# Nanobody substitutions against MazF

The target was MazF, a bacterial toxin that cleaves RNA. The site combined a helical patch with neighbouring strands and loops.

Target sequence: MIEVRRGDVVLVAFPFVSESQVQRKRRPALVVQSDRYNRRRAAVIIAAITSSRAHQELPSKVAVAKDSPEGLSAGLKLDSVVDCQTLATVPREEIVRRLGRFSPEFMRIVDRALEDALGLTPPT

Starting nanobody: QVQLQESGGGLVQAGGSLRLSCAASGSIISIYAMGWYRQAPGKEREFVAGISVFGSTDYADSVKGRFTISRDNAKNTVYLQMNSLKPEDTAVYYCAVGRGYTVDKARLKPSEYAYWGQGTQVTVSS

This is the structural model for those sequences.
């Protein structure tokens, strides 16, 4: 069972349906669960990381160029998008391995995207 | 809040080269589309070059083959390499950063840029 922290980029075995069959593909995902719960729970909240070709221009999505410091530190091999609208709780055993992590600076950008996706507006 | 500072302008003879730099502060620019515009005296600001979040590029017809936009996300900087300069290229050159969304377009409408630099003068003499 792999230990994870908020900001880790992990490879997850996602279930999906194709032609009425459930299959699993390994895809990168971002751990967004509080570290308070990362130490305690059998499940982990993640945000999907998808290829850049399918994304829409939304404040809930954050670009990660593969050759940027962010993409390199995260271990991403493709231009990618952190999709904060696509959140899942996955069992820890579905985490295959850690690919890397995002810096605290980049995670603050992700936090704004999560707030947008979840309808959380800070008081002004 | 992104702040943009252009540099690298100056006086150059026709046929020469210059490289403009646009250093950004206040946020990571790897998540934004970036562009270069120019404005000659008495004329409207016009598009020169753009680069998308993921690196696709677009150019005004007047500069294609002579100018190259690039980005160095590690240095938080965008460049415009200008070769085979002509007197018609004389202008103030402005760097611009797109809105806070992920935008995989190399050329945005002017209203879609959130912040603009102060500009750098390029003067091409014959």
């Amino acid at each position: 069972m792999i230990e994870v922290r908020r900001g880790d980029v992990v490879l997850v075995a996602f279930p999906f349906v194709s032609e009425s069959q459930v299959q699993r593909k390994r895809r990168p995902a971002l751990v967004v669960q509080s570290d308070r719960y990362n130490r305690r729970r059998a499940a982990v909240i993640i945000a999907a990381i998808t290829s850049s070709r399918a994304h829409q221009e939304l404040p809930s999505k954050v670009a990660v160029a593969k050759d940027s410091p962010e993409g390199l530190s995260a271990g991403l091999k493709l231009d990618s998008v952190v999709d904060c609208q696509t959140l899942a709780t996955v069992p820890r055993e579905e985490i295959v391995r850690r690919l890397g992590r995002f810096s605290p600076e980049f995670m603050r950008i992700v936090d704004r995207a999560l707030e947008d996706a979840l309808g959380l507006t800070p008081p002004t | 809040q992104v702040q943009l500072q252009e540099s690298g302008g100056g006086l150059v003879q026709a046929g020469g080269s210059l490289r403009l730099s646009c250093a950004a502060s206040g946020s990571i620019i790897s998540i934004y589309a970036m562009g270069w515009y120019r404005q000659a005296p008495g004329k409207e600001r016009e598009f020169v070059a753009g680069i998308s979040v993921f690196g696709s590029t677009d150019y005004a017809d007047s500069v294609k083959g002579r100018f190259t936009i690039s980005r160095d996300n590690a240095k938080n900087t965008v460049y415009l390499q200008m070769n085979s300069l002509k007197p018609e290229d004389t202008a103030v050159y402005y760097c611009a950063v797109g809105r806070g969304y992920t935008v995989d377009k190399a050329r945005l409408k002017p209203s879609e840029y959130a912040y603009w630099g102060q500009g750098t003068q390029v003067t091409v003499s014959s």

All structures and outcomes were computed rather than measured, with effects on binding predicted from modelled interfaces. Numbering is sequential along each chain, including the nanobody.

Initially, CDR1 met the target's helical E70, E105, F106 and I109. CDR2 lay against target strand residue A63 and its surroundings, and CDR3 against target loop residues E57, L58 and P59.

## 1. I31V+V53P

I31V+V53P made the nanobody more likely to bind, by the model, and became the running best. In CDR1, V31 kept isoleucine's contact with target F106 but touched V62 instead of I109. In CDR2, P53 rested on target A63, as valine had. A shorter hydrophobic side chain or a stiffer loop may have helped, but their contributions were not separated.

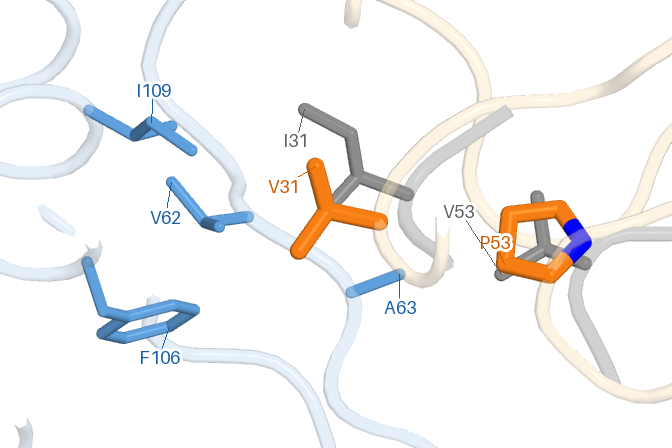
I31V+V53P beside target V62, A63, F106 and I109, with old side chains gray, new ones orange and target residues blue. Dashes in these pictures mark polar contacts in a single prediction; the discussion ignores those that don't recur across predictions.

## 2. F54L+T102N

With F54L+T102N, the model rated binding far less likely and could not place the nanobody reliably. F54 in CDR2 had covered target A63–A65 and D79–V81, whereas T102 in CDR3 only grazed E57 and A63. Losing the broad aromatic face was the likelier cause, though unproven.

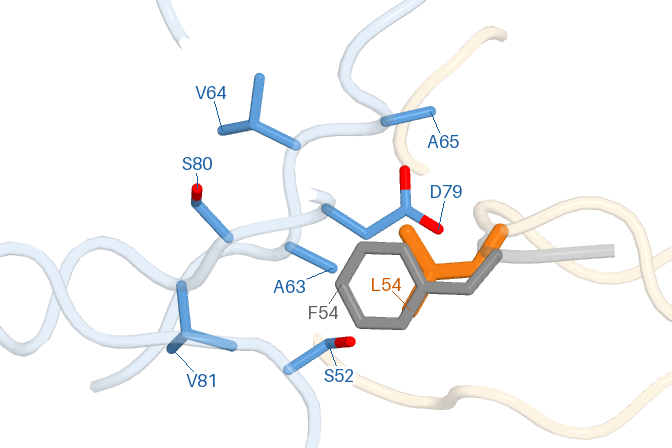
F54L near target A63, A65, D79 and V81.

## 3. Y32F+P53K

Y32F+P53K also left the design far less likely to bind, by the model, with no dependable pose. Y32 in CDR1 had only brushed target I109, while P53 sat against A63. A long, charged lysine may have suited that nonpolar spot poorly, although the lost tyrosine hydroxyl could also have mattered.

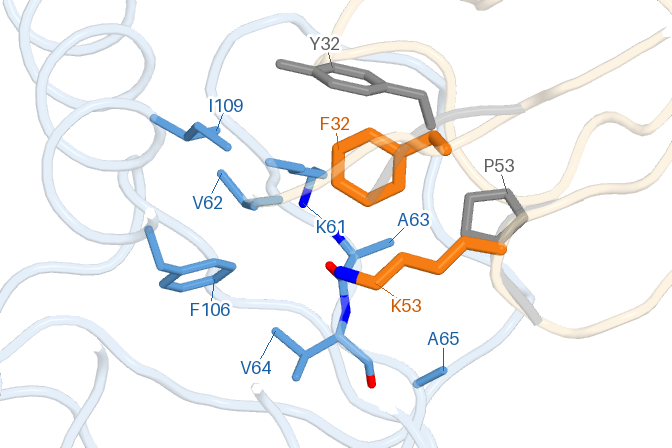
Y32F+P53K laid onto the earlier pose, near target A63 and I109.

## 4. S30V+V31S

After S30V+V31S, predicted binding became far less likely and the pose uncertain. The swap removed both the hydroxyl that hydrogen-bonded to target E70 and the nonpolar side chain against V62 and F106. CDR1 plausibly needed those chemistries in their original order.

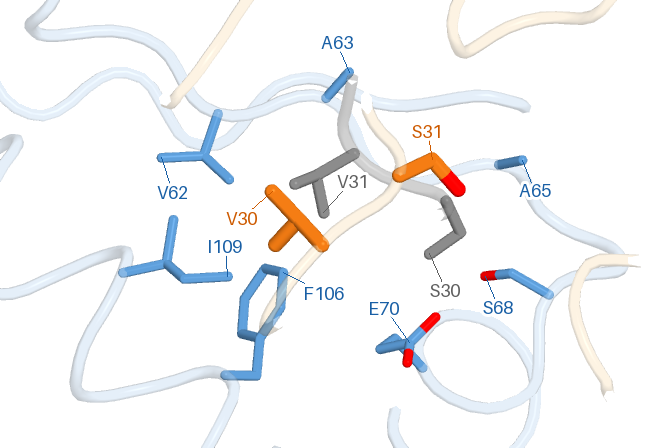
S30V+V31S laid onto the earlier pose, near target V62, E70 and F106.

## 5. D104Q

D104Q left the design about as likely to bind, by the model, and was not kept. This CDR3 aspartate had formed a salt bridge with target R53. Glutamine instead touched target H55 and hydrogen-bonded to the S52 backbone, while its own backbone bonded to E57. The exchange appeared roughly even.

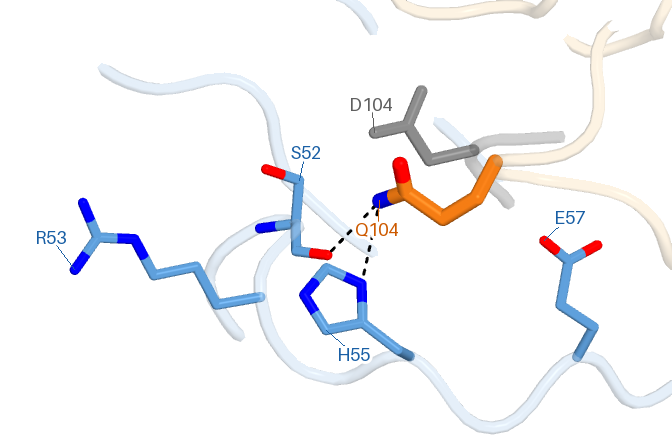
D104Q among target S52, R53, H55 and E57.

## 6. T102F

The model judged T102F more likely to bind, making it the running best. Threonine had scarcely reached target E57 and A63; phenylalanine packed against both, along with H55, K61 and V81. The ring apparently filled unused space between the target's loop and strands.

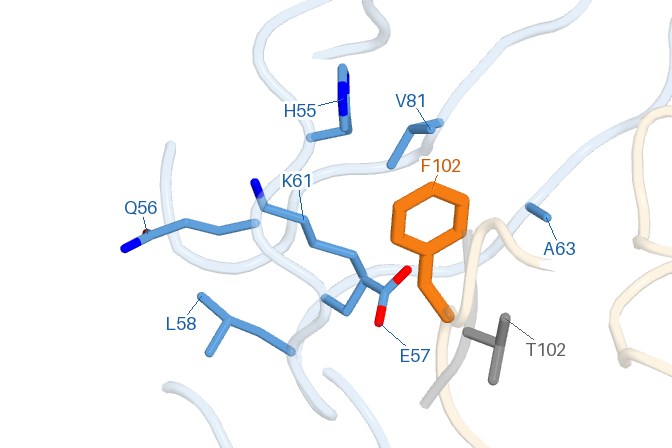
T102F among target H55, E57, K61, A63 and V81.

## 7. S30G+F102W

S30G+F102W made binding far less likely in the model, which found no reliable pose. Glycine gave up the side-chain hydrogen bond to target E70, and tryptophan may have been too bulky for the space F102 occupied. Either could have been responsible.

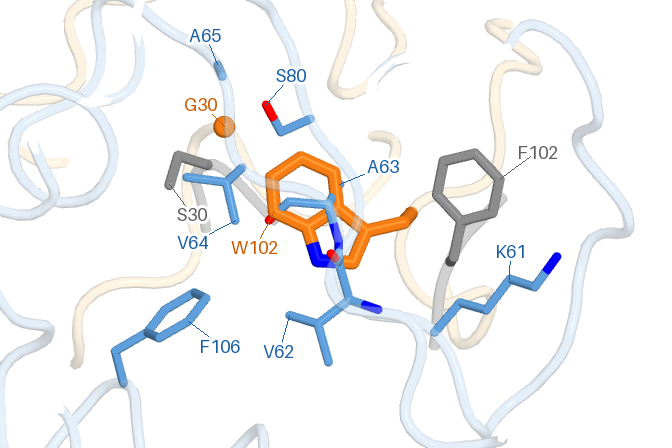
S30G+F102W laid onto the earlier pose, near target K61, A63 and F106.

## 8. P53V+F102N

P53V+F102N left the predicted likelihood of binding about level, so the running best stood. V53 still touched target A63. N102 lost the ring's contacts with target A63 and V81, but stayed against H55, E57 and K61, hydrogen-bonding to the L58 and K61 backbones and, through its own backbone, to H55.

Nanobody Y101 also moved from target L58 and P59 to V62 and I109, gaining a backbone hydrogen bond with A63. Polar bonds and rearrangement may have compensated for the ring.

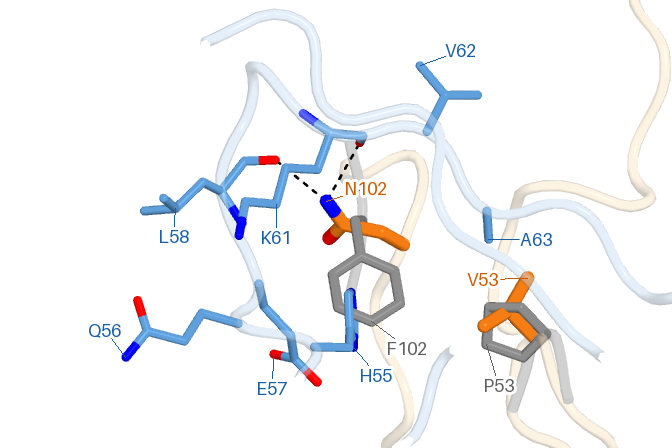
P53V+F102N beside target H55, L58, K61 and A63.

## 9. S27Y+K105A

By the model, S27Y+K105A was far less likely to bind and had no settled pose. S27 in CDR1 had lightly touched target E105 and I109, while K105 in CDR3 had formed a salt bridge with target E57. Losing that charge pair was a plausible cause, as was crowding by the tyrosine.

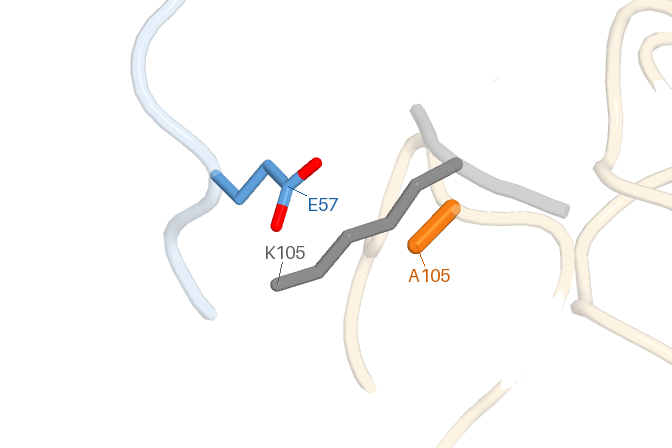
K105A beside target E57.

## 10. I28D

I28D alone made the nanobody far less likely to bind, by the model, leaving its placement uncertain. I28 in CDR1 had nestled against target E70, E105, F106 and I109. Aspartate probably both sacrificed hydrophobic packing and brought a repelling charge near the glutamates.

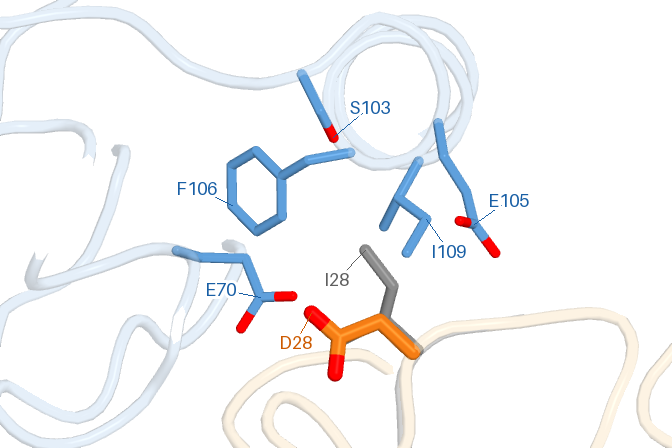
I28D laid onto the earlier pose, near target E70, E105, F106 and I109.

## 11. I28R+F54R

Predicted binding was far less likely with I28R+F54R, and no reliable pose emerged. Both arginines replaced hydrophobic side chains: I28 on the target's helical patch and F54 over A63, A65, D79 and V81. Nearby acidic target residues apparently offered too little compensation.

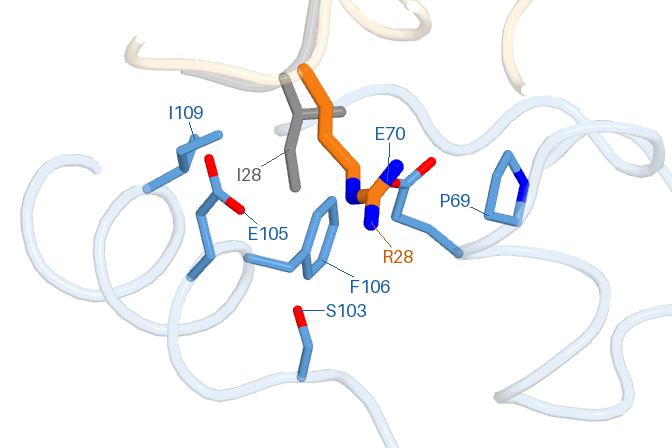
I28R laid onto the earlier pose, near target E70, E105, F106 and I109.

## 12. I28R+K105H

I28R+K105H likewise came out far less likely to bind, with the model unsure of the pose. Besides losing I28's packing, it replaced the lysine paired with target E57 by a shorter, mostly neutral histidine. Steps 10–12 together suggested that position 28 disfavored either charge, although arginine was never tested alone.

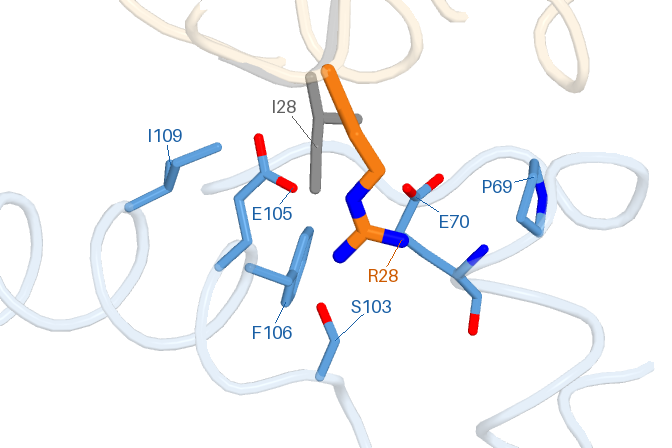
I28R from this pair laid onto the earlier pose, near target P69, E70, F106 and I109.

## 13. V31N+V103Y

For V31N+V103Y, the model found binding far less likely and offered no trustworthy placement. V31 had lain against target V62, F106 and I109, and V103 in CDR3 against E57. As in step 4, a polar residue faced a hydrophobic patch, but tyrosine's bulk was another possible cause.

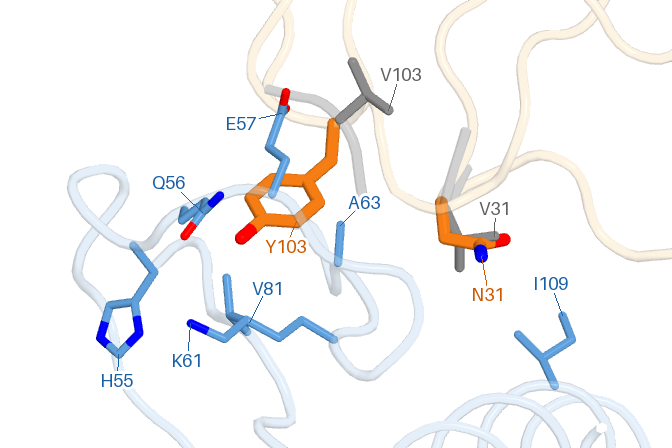
V31N+V103Y near target H55, E57 and I109.

## 14. P53I+F102M

P53I+F102M produced a design far less likely to bind, by the model, and without a clear pose. Isoleucine added bulk at target A63, and flexible methionine replaced the ring between H55 and V81. The earlier contacts did not explain so large a drop, given the tolerated pair in step 8.

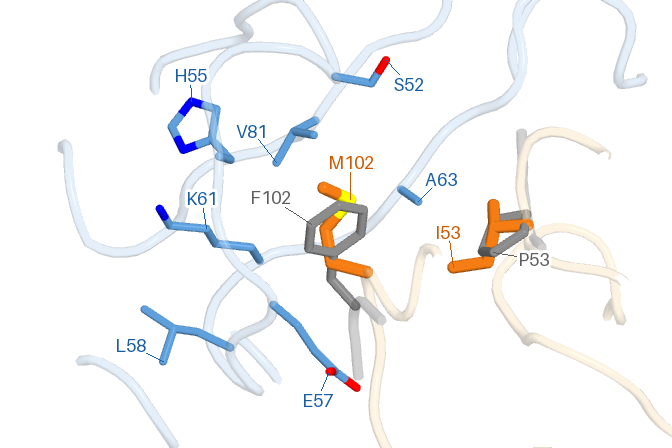
P53I+F102M near target H55, K61, A63 and V81.

## 15. F102V

With F102V, the nanobody was less likely to bind, by the model, and the running best was unchanged. Valine only skimmed target E57, losing the ring's packing on H55, K61, A63 and V81. Like the similarly shaped threonine, it seemed unable to fill the space or reach the backbone groups asparagine had used.

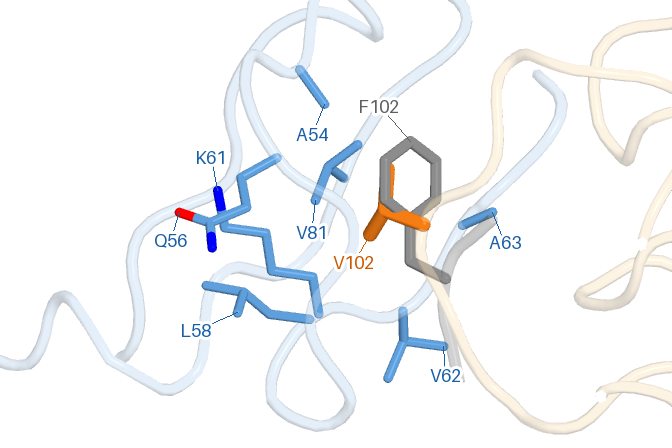
F102V near target L58, K61, A63 and V81.

## 16. Y101W+V103T

Y101W+V103T made binding more likely in the model and became the running best. In CDR3, W101 retained tyrosine's packing on target L58 and P59 and extended it to E57. T103 kept valine's contact with target E57 and added a hydrogen bond. Either substitution may have supplied the gain, which came despite acidic nanobody residues D104 and E112 now lying near that glutamate.

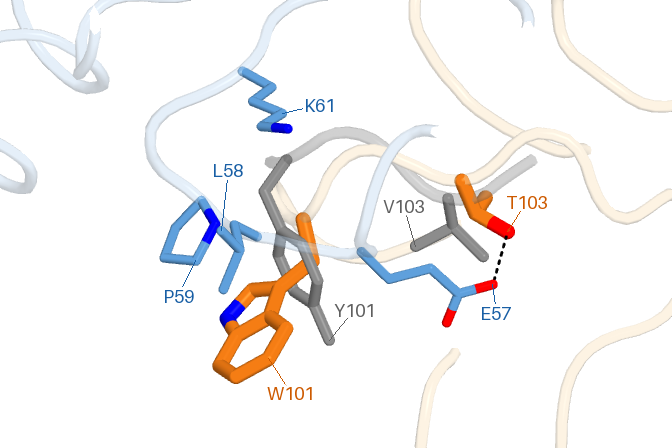
Y101W+V103T beside target E57, L58 and P59.

## 17. G100L

G100L left the design no more or less likely to bind, by the model, and was not carried forward. This CDR3 glycine had hardly touched target P59; leucine packed on E57 and P59. However, W101 shifted from target E57 and L58 toward V62 and I109, forming a backbone hydrogen bond with A63, and framework N73 lost target S68. Gains and losses seemed to cancel.

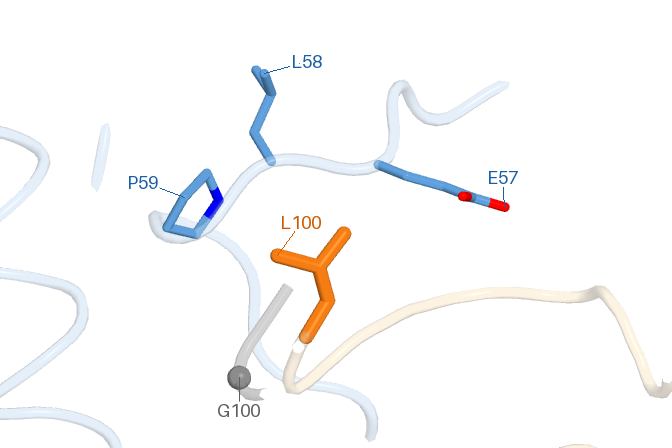
G100L beside target E57, L58 and P59.

## The resulting design and what the predictions favored

The best design, from step 16, carried I31V+V53P+Y101W+T102F+V103T. By the model, it was far more likely to bind than the starting nanobody, and its interface was predicted with confidence.

Final sequence: QVQLQESGGGLVQAGGSLRLSCAASGSIISVYAMGWYRQAPGKEREFVAGISPFGSTDYADSVKGRFTISRDNAKNTVYLQMNSLKPEDTAVYYCAVGRGWFTDKARLKPSEYAYWGQGTQVTVSS

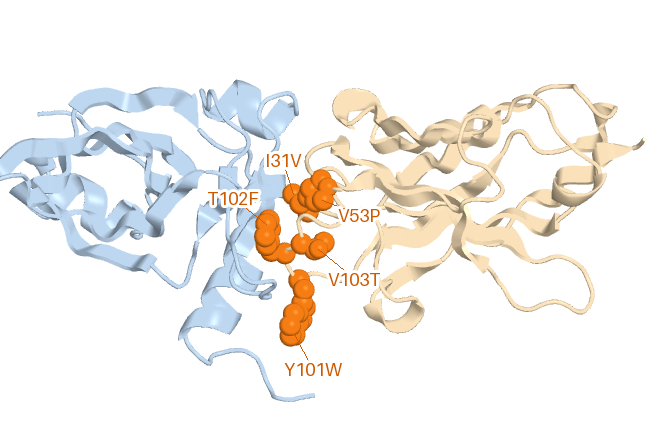
The final complex, with the target pale blue, the nanobody pale orange and side chains differing from the start as orange spheres.

On the target's helical patch, the predictions favored hydrophobic nanobody residues I28 and V31 against F106 and I109, with S30 hydrogen-bonding to E70. Over target A63, they favored a compact proline or valine at nanobody position 53 and an aromatic F54. Of these positions, only 28 was tested alone.

Along the target's H55–P59 loop, they favored a broad ring at nanobody position 101 and phenylalanine at 102, where asparagine was a possible alternative alongside V53. Target E57 suited a small hydrogen-bond donor, T103, and a positive partner, K105. Nanobody positions 100 and 104 each tolerated the one substitution tried.

The clearest choices to avoid were aspartate at nanobody position 28 and short, branched side chains at 102. Paired substitutions also cautioned against arginine at 28, polar residues at 31, side chains larger than valine at 53, and giving up S30, F54 or K105.